Mutations in an antibody Fv directed at zinc finger protein 346

An isoleucine, nonpolar and branched, sits in a loop just ahead of a helix in the target, zinc finger protein 346 from Hymenochirus. The sequence used may represent a single domain of the protein. All structures and changes in binding were computed, and none was measured.

Target: MADAFGSCGTAELPVGKEAVNRLIKENKHIFSDSQCKVCSAVLISESQKLAHYQSRKHANKYRRYMEIHQGEDFGLPKKLKTVS

Starting Fv: VH: DVQLQESGPSLVKPSQTLSLTCSVTGDSIDIEIWSWIRKFPGNRLEYMGFVNDNGQTDYNPSLKSRISITRDTSKNQYYLDLNSVTTEDTATYYCANVLGTYWGQGTLVTVSA VL: DIVLTQSPATLSVTPGNSVSLSCRASQSVSSDLHWYQQKSHESPRLLIKYATERLSGIPSRFSGSGSGTDFTLSINSVETEDFGMYFCQQLEQLPLTFGGGTKLEIK

Co-folded model of the target and the binder:
């Protein structure tokens, strides 16, 4: 699990603007300042962006997304990291 | 990077539908929310609405049911339809992502008999 | 709709001097306020996002400040390429709205 997410129920979720912006930068194919494709969320204000990416609901959906995409095997590894 | 280009007619008659296309190219285009913005004579900017790749939309209430914004993800194109235009719809039309980091060049559309 | 009032409407300045452009919102927009520059025959260019965050590639002479209802774009030591229109935009609530603009022109 990437450090930006952390684990559920601890201080390992992204906390604060810098951590959220780092999460977005590391996952540019699925996250932006205005949209999370994993959660199908429109996030136009900064407060919407921060609240969404810091949420446990987002973290759970992101974990499931990564498990699904890393488990697809047409010659790919079982786990993939976001390259953006 | 990301590039946007508006295309469509430069002249439309009153009561007709104004139809424009925004063609998007470049990296990471699927994660952006694409919008239409117009600039009237006199430098007034108006947000018209947006669409994302899931088909979610928002429209400025000032345009009510006259506006439709749609997409064709296979072509990386987004469309504006504005029905029942009047001379007050004469403006330069821009496509842009909703946060304003990418803009097309703009296209002047004149509504005139 | 949130109304953004920009003042002054026109600002005449000699290159090398510093200026401040005002944007006032009819209700709080928190820090969800963007600043754009638009030169003649060009598209708008985003200078400052979220009231204070300068975009990559924007000269450091541009800075933004404020929150809530009162926002300022400052340009230290104006250069000739800075002349043109400046717009604020709020992104706190839909519909998104723009200010009426400030024209920055040579004195």
């Amino acid at each position: 699990m990437a450090d930006a997410f952390g684990s559920c129920g601890t201080a390992e979720l992204p906390v604060g603007k810098e951590a959220v912006n780092r999460l977005i930068k590391e996952n540019k194919h699925i996250f932006s300042d205005s949209q999370c494709k994993v959660c199908s969320a429109v996030l136009i204000s900064e407060s919407q962006k921060l609240a969404h990416y810091q949420s446990r609901k987002h973290a759970n959906k992101y974990r499931r997304y990564m498990e699904i995409h890393q488990g697809e095997d047409f010659g790919l590894p079982k786990k993939l990291k976001t390259v953006s | 990077d990301v590039q946007l280009q508006e295309s469509g007619p430069s002249l439309v008659k009153p009561s007709q539908t104004l139809s424009l296309t925004c063609s998007v190219t470049g990296d990471s285009i699927d994660i952006e929310i694409w919008s239409w913005i117009r600039k009237f004579p006199g430098n007034r900017l108006e947000y018209m609405g947006f669409v994302n790749d899931n088909g979610q939309t928002d429209y400025n209430p000032s345009l009510k049911s006259r506006i439709s914004i749609t997409r064709d993800t296979s072509k990386n194109q987004y469309y504006l339809d504005l029905n029942s235009v009047t001379t007050e719809d004469t403006a330069t039309y821009y496509c842009a992502n909703v946060l304003g980091t990418y803009w097309g060049q703009g296209t002047l559309v004149t509504v005139s008999a | 709709d949130i109304v953004l009032t920009q003042s002054p409407a026109t600002l005449s300045v000699t290159p090398g001097n510093s200026v401040s452009l005002s944007c006032r919102a009819s209700q709080s927009v928190s820090s969800d306020l963007h600043w754009y520059q638009q030169k003649s025959h060009e598209s708008p260019r985003l200078l400052i996002k979220y009231a204070t965050e300068r975009l990559s590639g924007i000269p450091s002479r541009f800075s933004g400040s404020g929150s809530g209802t009162d926002f300022t774009l400052s340009i230290n030591s104006v250069e000739t390429e800075d002349f043109g229109m400046y717009f604020c935009q709020q992104l706190e609530q839909l519909p998104l709205t723009f200010g009426g603009g400030t024209k920055l022109e040579i004195k």

Residues are numbered sequentially along each chain, not by an antibody scheme. Binder residues are marked heavy or light, and all others belong to the target. Each trial mutated the best design so far, the incumbent. The first incumbent was the starting Fv, which could not be placed reliably on the target.

In trial 1, heavy I31T, taken on its own, appeared to disfavor predicted binding. It replaced a nonpolar CDR-H1 side chain with a smaller, polar one. Neither version had a dependable binding mode, so contacts could not explain the result, and the isoleucine stayed.

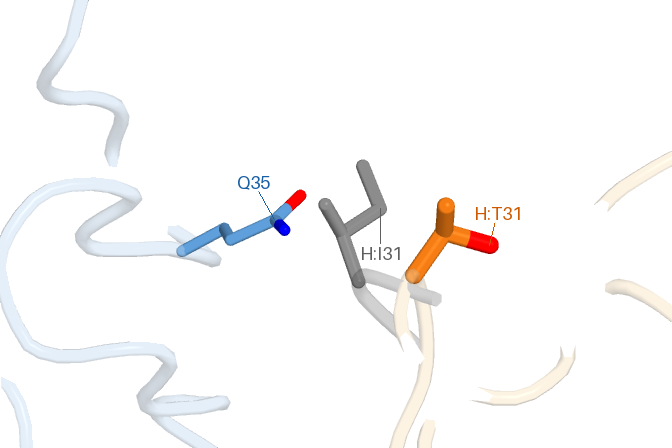
Heavy I31T near Gln35, with the old binder laid onto the new pose and the old side chain in gray, the new in orange and target residues in blue. Here and below, any dashes link polar atoms that lie close in one sampled model; the description keeps to bonds found in a majority of the models.

In trial 2, heavy L99Q + light E92Q gave a predicted gain in affinity. A credible complex emerged, with heavy Gln99 of CDR-H3 packed against Asp33 and light Gln92 of CDR-L3 grazing Ser45. Neutral amides may suit these polar surroundings, although the two contributions could not be separated. Both mutations were carried forward.

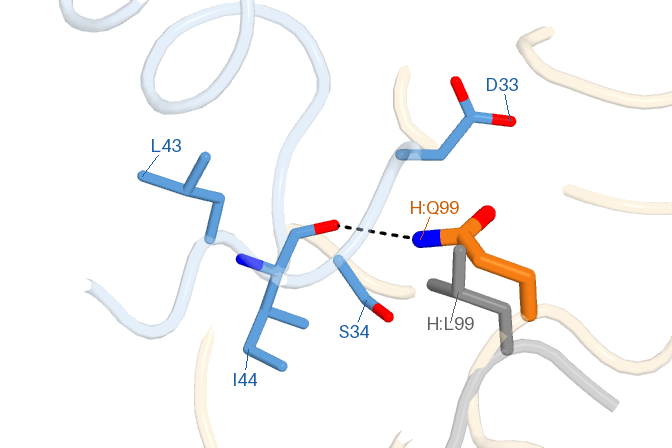
Heavy L99Q with Asp33, Ser34, Leu43 and Ile44.

Trial 3, heavy V98L, was a computed improvement on the incumbent. The valine in CDR-H3 had only brushed Ile44, whereas the longer leucine brushed Ser34 as well. Extra reach may have helped, but these contacts were faint, and heavy Ile31 lost its packing on Ser32. The leucine was kept.

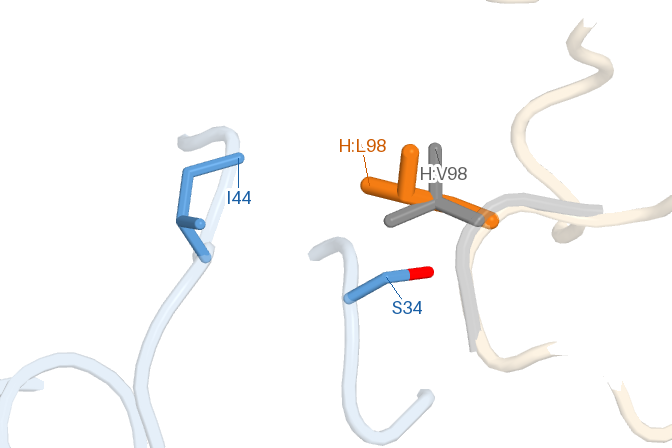
Heavy V98L with Ser34 and Ile44.

In trial 4, heavy I33T was a predicted upgrade to binding. The CDR-H1 isoleucine had packed against Ser34, Gln35 and Val42, while the threonine hydrogen-bonded to Ser34. Nearby, heavy Ile31 regained Ser32 and traded its backbone hydrogen bond to Gln35 for a backbone-to-backbone bond with Lys28. Heavy Asp30 gave up a salt bridge with Lys37 to pack on Lys28, and heavy Asn52 lost its hydrogen bond to Gln35. The smaller, hydroxyl-bearing side chain may have let the loop settle better, and it was retained.

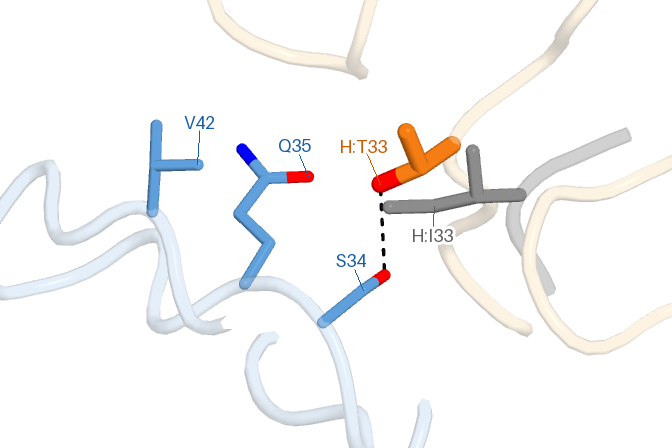
Heavy I33T with Ser34, Gln35 and Val42.

In trial 5, with heavy D30E + heavy L98D, modelled association was strongly disfavored relative to the incumbent. Heavy Asp30 had rested on Lys28 and heavy Leu98 lightly on Ser34 and Ile44, but the variant could not be positioned reliably. A charge beside nonpolar Ile44 was a plausible cause, though the lengthened acid may also have contributed. Both were discarded.

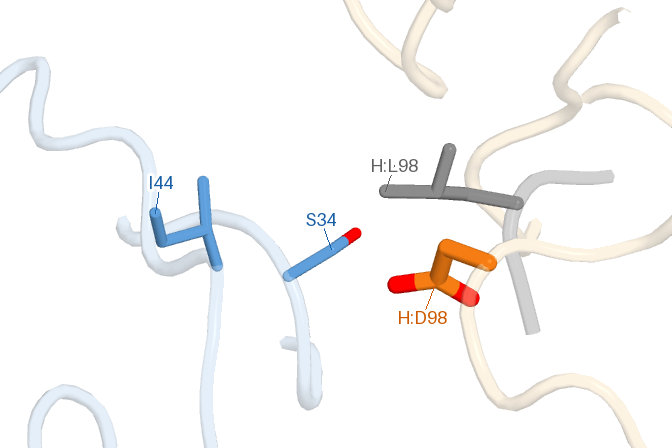
Heavy L98D with Ser34 and Ile44.

In trial 6, predicted affinity following heavy N52R decreased sharply. The compact CDR-H2 asparagine had packed against Gln35, and with arginine no trustworthy complex remained. The long, positive side chain probably did not fit there, and the asparagine stayed.

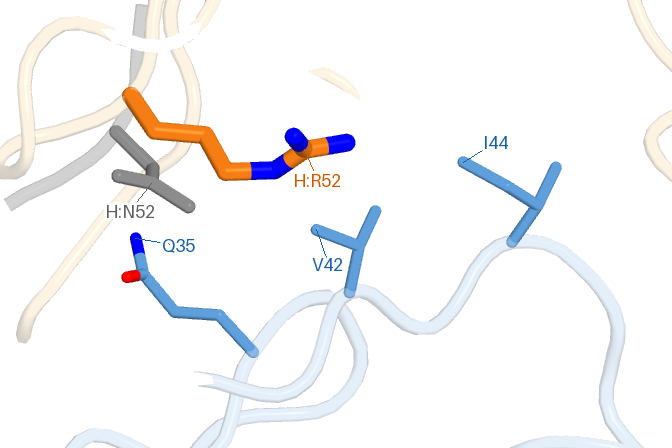
Heavy N52R with Gln35, Val42 and Ile44.

In trial 7, heavy G26S + heavy N54D, taken together, appeared to favor predicted binding. Heavy position 26 in CDR-H1 had no consistent target contact in either form. In CDR-H2, heavy Asn54 had hydrogen-bonded to Gln35 and Ser40 and packed on Lys37. The aspartate lost only the Ser40 bond and added a salt bridge with Lys37. Charge pairing was the likelier explanation, although it was not tested alone. The pair entered the incumbent.

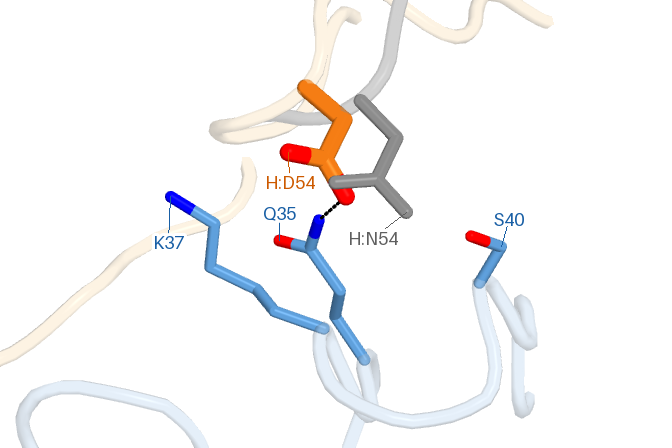
Heavy N54D with Gln35, Lys37 and Ser40.

In trial 8, light L96Y gave a large loss in computed affinity. The CDR-L3 leucine had made only glancing contact with Ile44, yet tyrosine left the binding mode uncertain. Its ring may have been too bulky for this spot, near where the two variable domains meet. The leucine was kept.

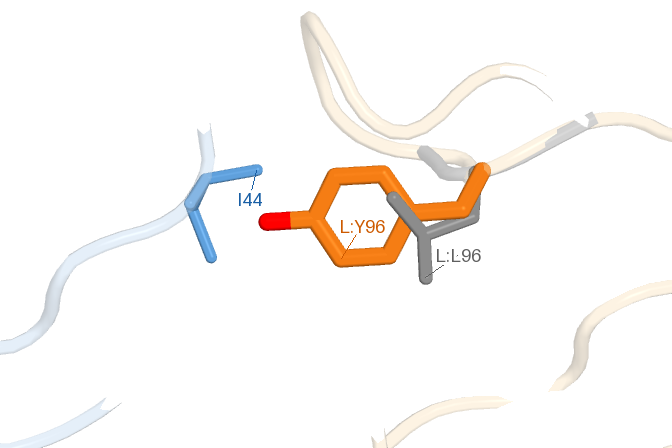
Light L96Y with Ile44, the variant laid onto the earlier design's pose.

Trial 9, heavy S26G + light D32N, was a large predicted regression from the incumbent. Light Asp32 in CDR-L1 had packed on Ser45 and hydrogen-bonded to the backbone of Glu46, whereas the variant had no dependable placement. Heavy Ser26 lacked lasting contacts, and earlier designs had docked with glycine there. Suspicion therefore fell on the loss of the carboxylate, a good partner for backbone amides at the start of a helix. Neither mutation was adopted.

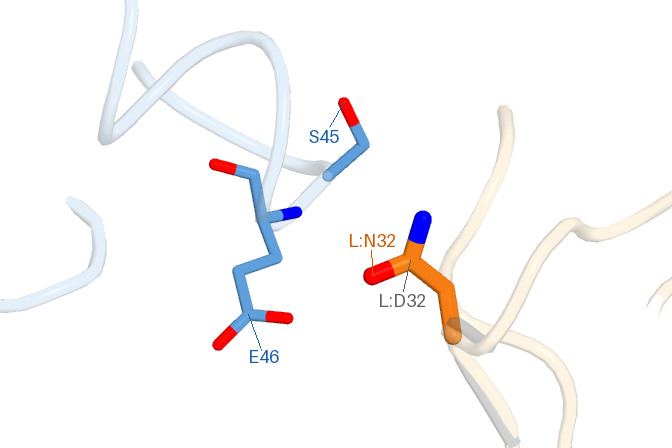
Light D32N with Ser45 and Glu46, the variant laid onto the earlier design's pose.

In trial 10, heavy I29R + heavy D54S was a large downgrade to modelled binding. Heavy Ile29 in CDR-H1 had packed on His29, but the arginine only skimmed His29 and Lys28. The serine kept the hydrogen bond to Gln35 while losing both the packing and the salt bridge with Lys37, and heavy Asp53 also stopped packing on that lysine. Either mutation could have accounted for the decline, and both were dropped.

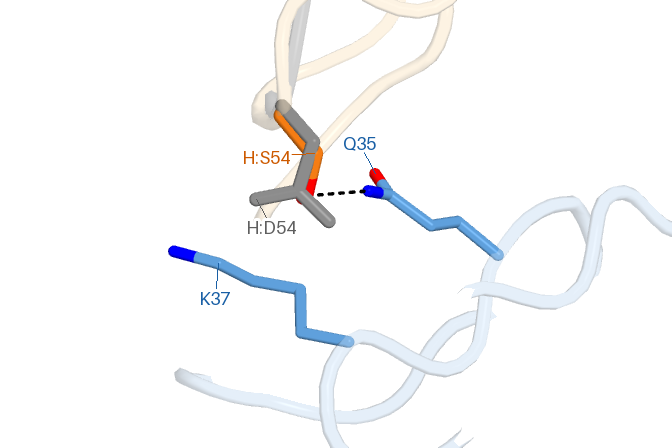
Heavy D54S with Gln35 and Lys37.

In trial 11, with light Y50D + light L94I, predicted association was disfavored relative to the incumbent. Light position 50 in CDR-L2 still packed on Glu46, but now set one negative charge against another, and light Lys49 came close to the target's own Lys49. Light position 94 in CDR-L3 packed on Ile44 with either side chain. Heavy Leu98 gained packing on Ile44, and light Asp32 switched its hydrogen bond from the Glu46 backbone to Ser47. Repulsion seemed the likeliest cost, and the incumbent stood.

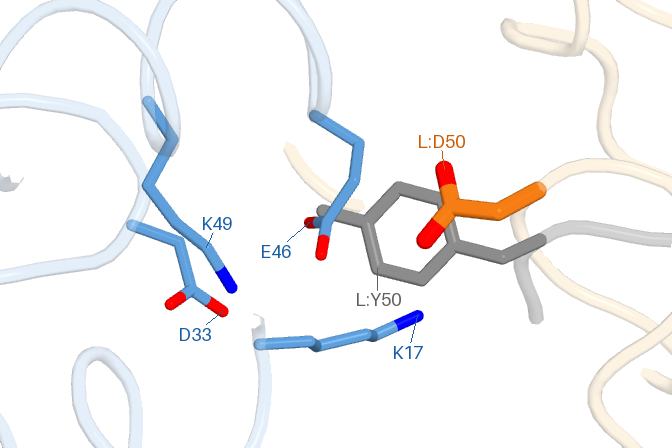
Light Y50D with Lys17, Asp33, Glu46 and Lys49.

In trial 12, computed affinity following heavy S28A + light L94N decreased steeply. Heavy Ser28 in CDR-H1 had no regular partner on the target, while light Leu94 had packed on Ile44. The variant could not be docked with confidence, possibly because a polar amide covered Ile44 poorly, though the alanine could not be ruled out. Both were rejected.

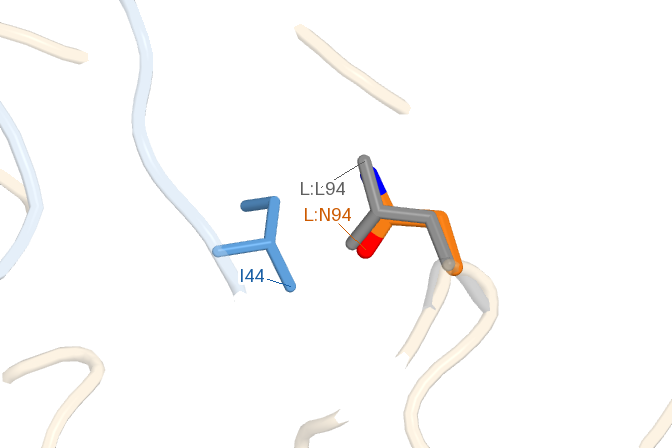
Light L94N with Ile44, the variant laid onto the earlier design's pose.

In trial 13, heavy I29M + heavy F50I appeared to disfavor predicted binding strongly. The methionine merely grazed Lys28 and His29, in place of the isoleucine's packing on His29. In CDR-H2, heavy Phe50 had covered Val42 and Ile44, whereas its smaller replacement only brushed Ile44. Heavy Gln56 also lost its packing on Val42, as did heavy Asp53 on Lys37. Both mutations were nonpolar, suggesting that shape mattered, and neither was kept.

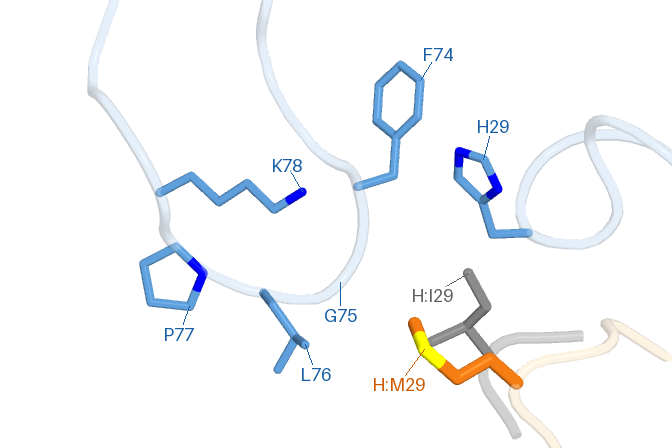
Heavy I29M with His29, Phe74, Gly75, Leu76, Pro77 and Lys78.

In trial 14, heavy D30K + heavy D53E gave essentially no change in predicted affinity. The incumbent's salt bridges from heavy Asp30 to Lys28 and from heavy Asp53 to Lys37 both disappeared. Packing on these lysines survived, as did the backbone hydrogen bond from heavy position 53 to Gln35. The bridges may have contributed little, unless the mutations offset each other. The incumbent was retained.

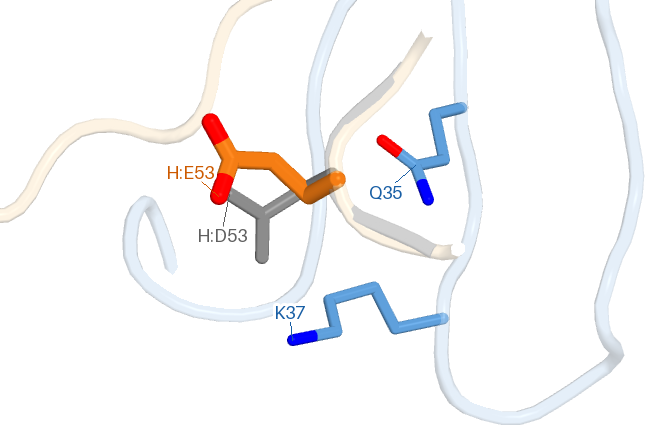
Heavy D53E with Gln35 and Lys37.

Trial 15, light D32E, was a computed regression from the incumbent. The glutamate preserved the packing on Ser45 and the bond to the Glu46 backbone, and added packing on Glu46 and a hydrogen bond to Ser47. These contacts did not explain the loss, though the longer acid may have paid for its flexibility or its closeness to Glu46. The aspartate stayed.

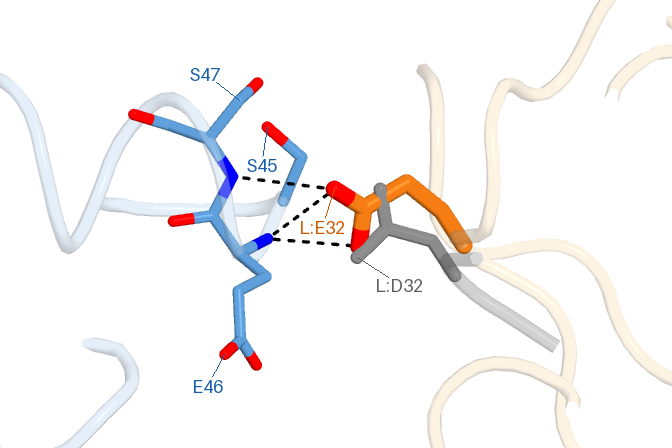
Light D32E with Ser45, Glu46 and Ser47.

The best design overall came from trial 7 and carried heavy G26S + I33T + N54D + V98L + L99Q with light E92Q. It was predicted to bind far better than the starting Fv, with moderate confidence in the modelled interface.

Final Fv: VH: DVQLQESGPSLVKPSQTLSLTCSVTSDSIDIETWSWIRKFPGNRLEYMGFVNDDGQTDYNPSLKSRISITRDTSKNQYYLDLNSVTTEDTATYYCANLQGTYWGQGTLVTVSA VL: DIVLTQSPATLSVTPGNSVSLSCRASQSVSSDLHWYQQKSHESPRLLIKYATERLSGIPSRFSGSGSGTDFTLSINSVETEDFGMYFCQQLQQLPLTFGGGTKLEIK

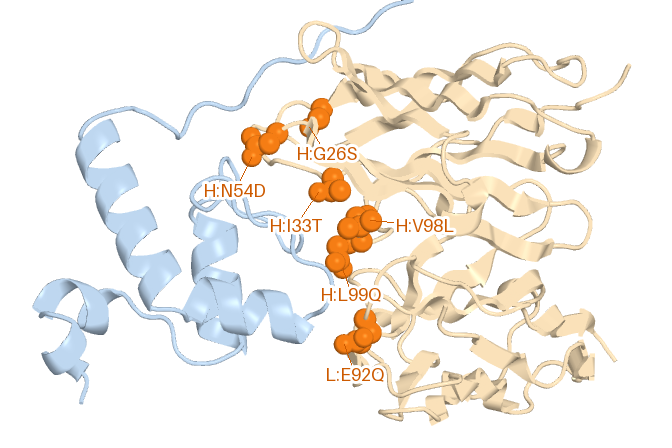
The final complex, with the target in pale blue, the binder in pale orange and side chains that differ from the start as orange spheres.

The predictions favored nonpolar cover for Val42 and Ile44, supplied by aromatic heavy Phe50 and aliphatic light Leu94, with leucines nearby at heavy 98 and light 96. Along the loop from Lys28 to Lys37, they favored isoleucines at heavy 29 and 31, a small hydroxyl at heavy 33 for Ser34, and a compact amide at heavy 52 for Gln35. The preferred design also set heavy Gln99 against Asp33 and an acid at heavy 54 against Lys37, while the salt bridges from heavy 30 and 53 looked more dispensable. At the start of the Glu46 helix, the short acid of light Asp32 and the neutral ring of light Tyr50 fared best.

The predictions argued against bulk at heavy 52 or light 96 and a longer acid at light 32. Less certainly, because the mutations came in pairs, they also argued against polar or charged replacements beside Ile44, long flexible side chains at heavy 29, and added negative charge facing Glu46.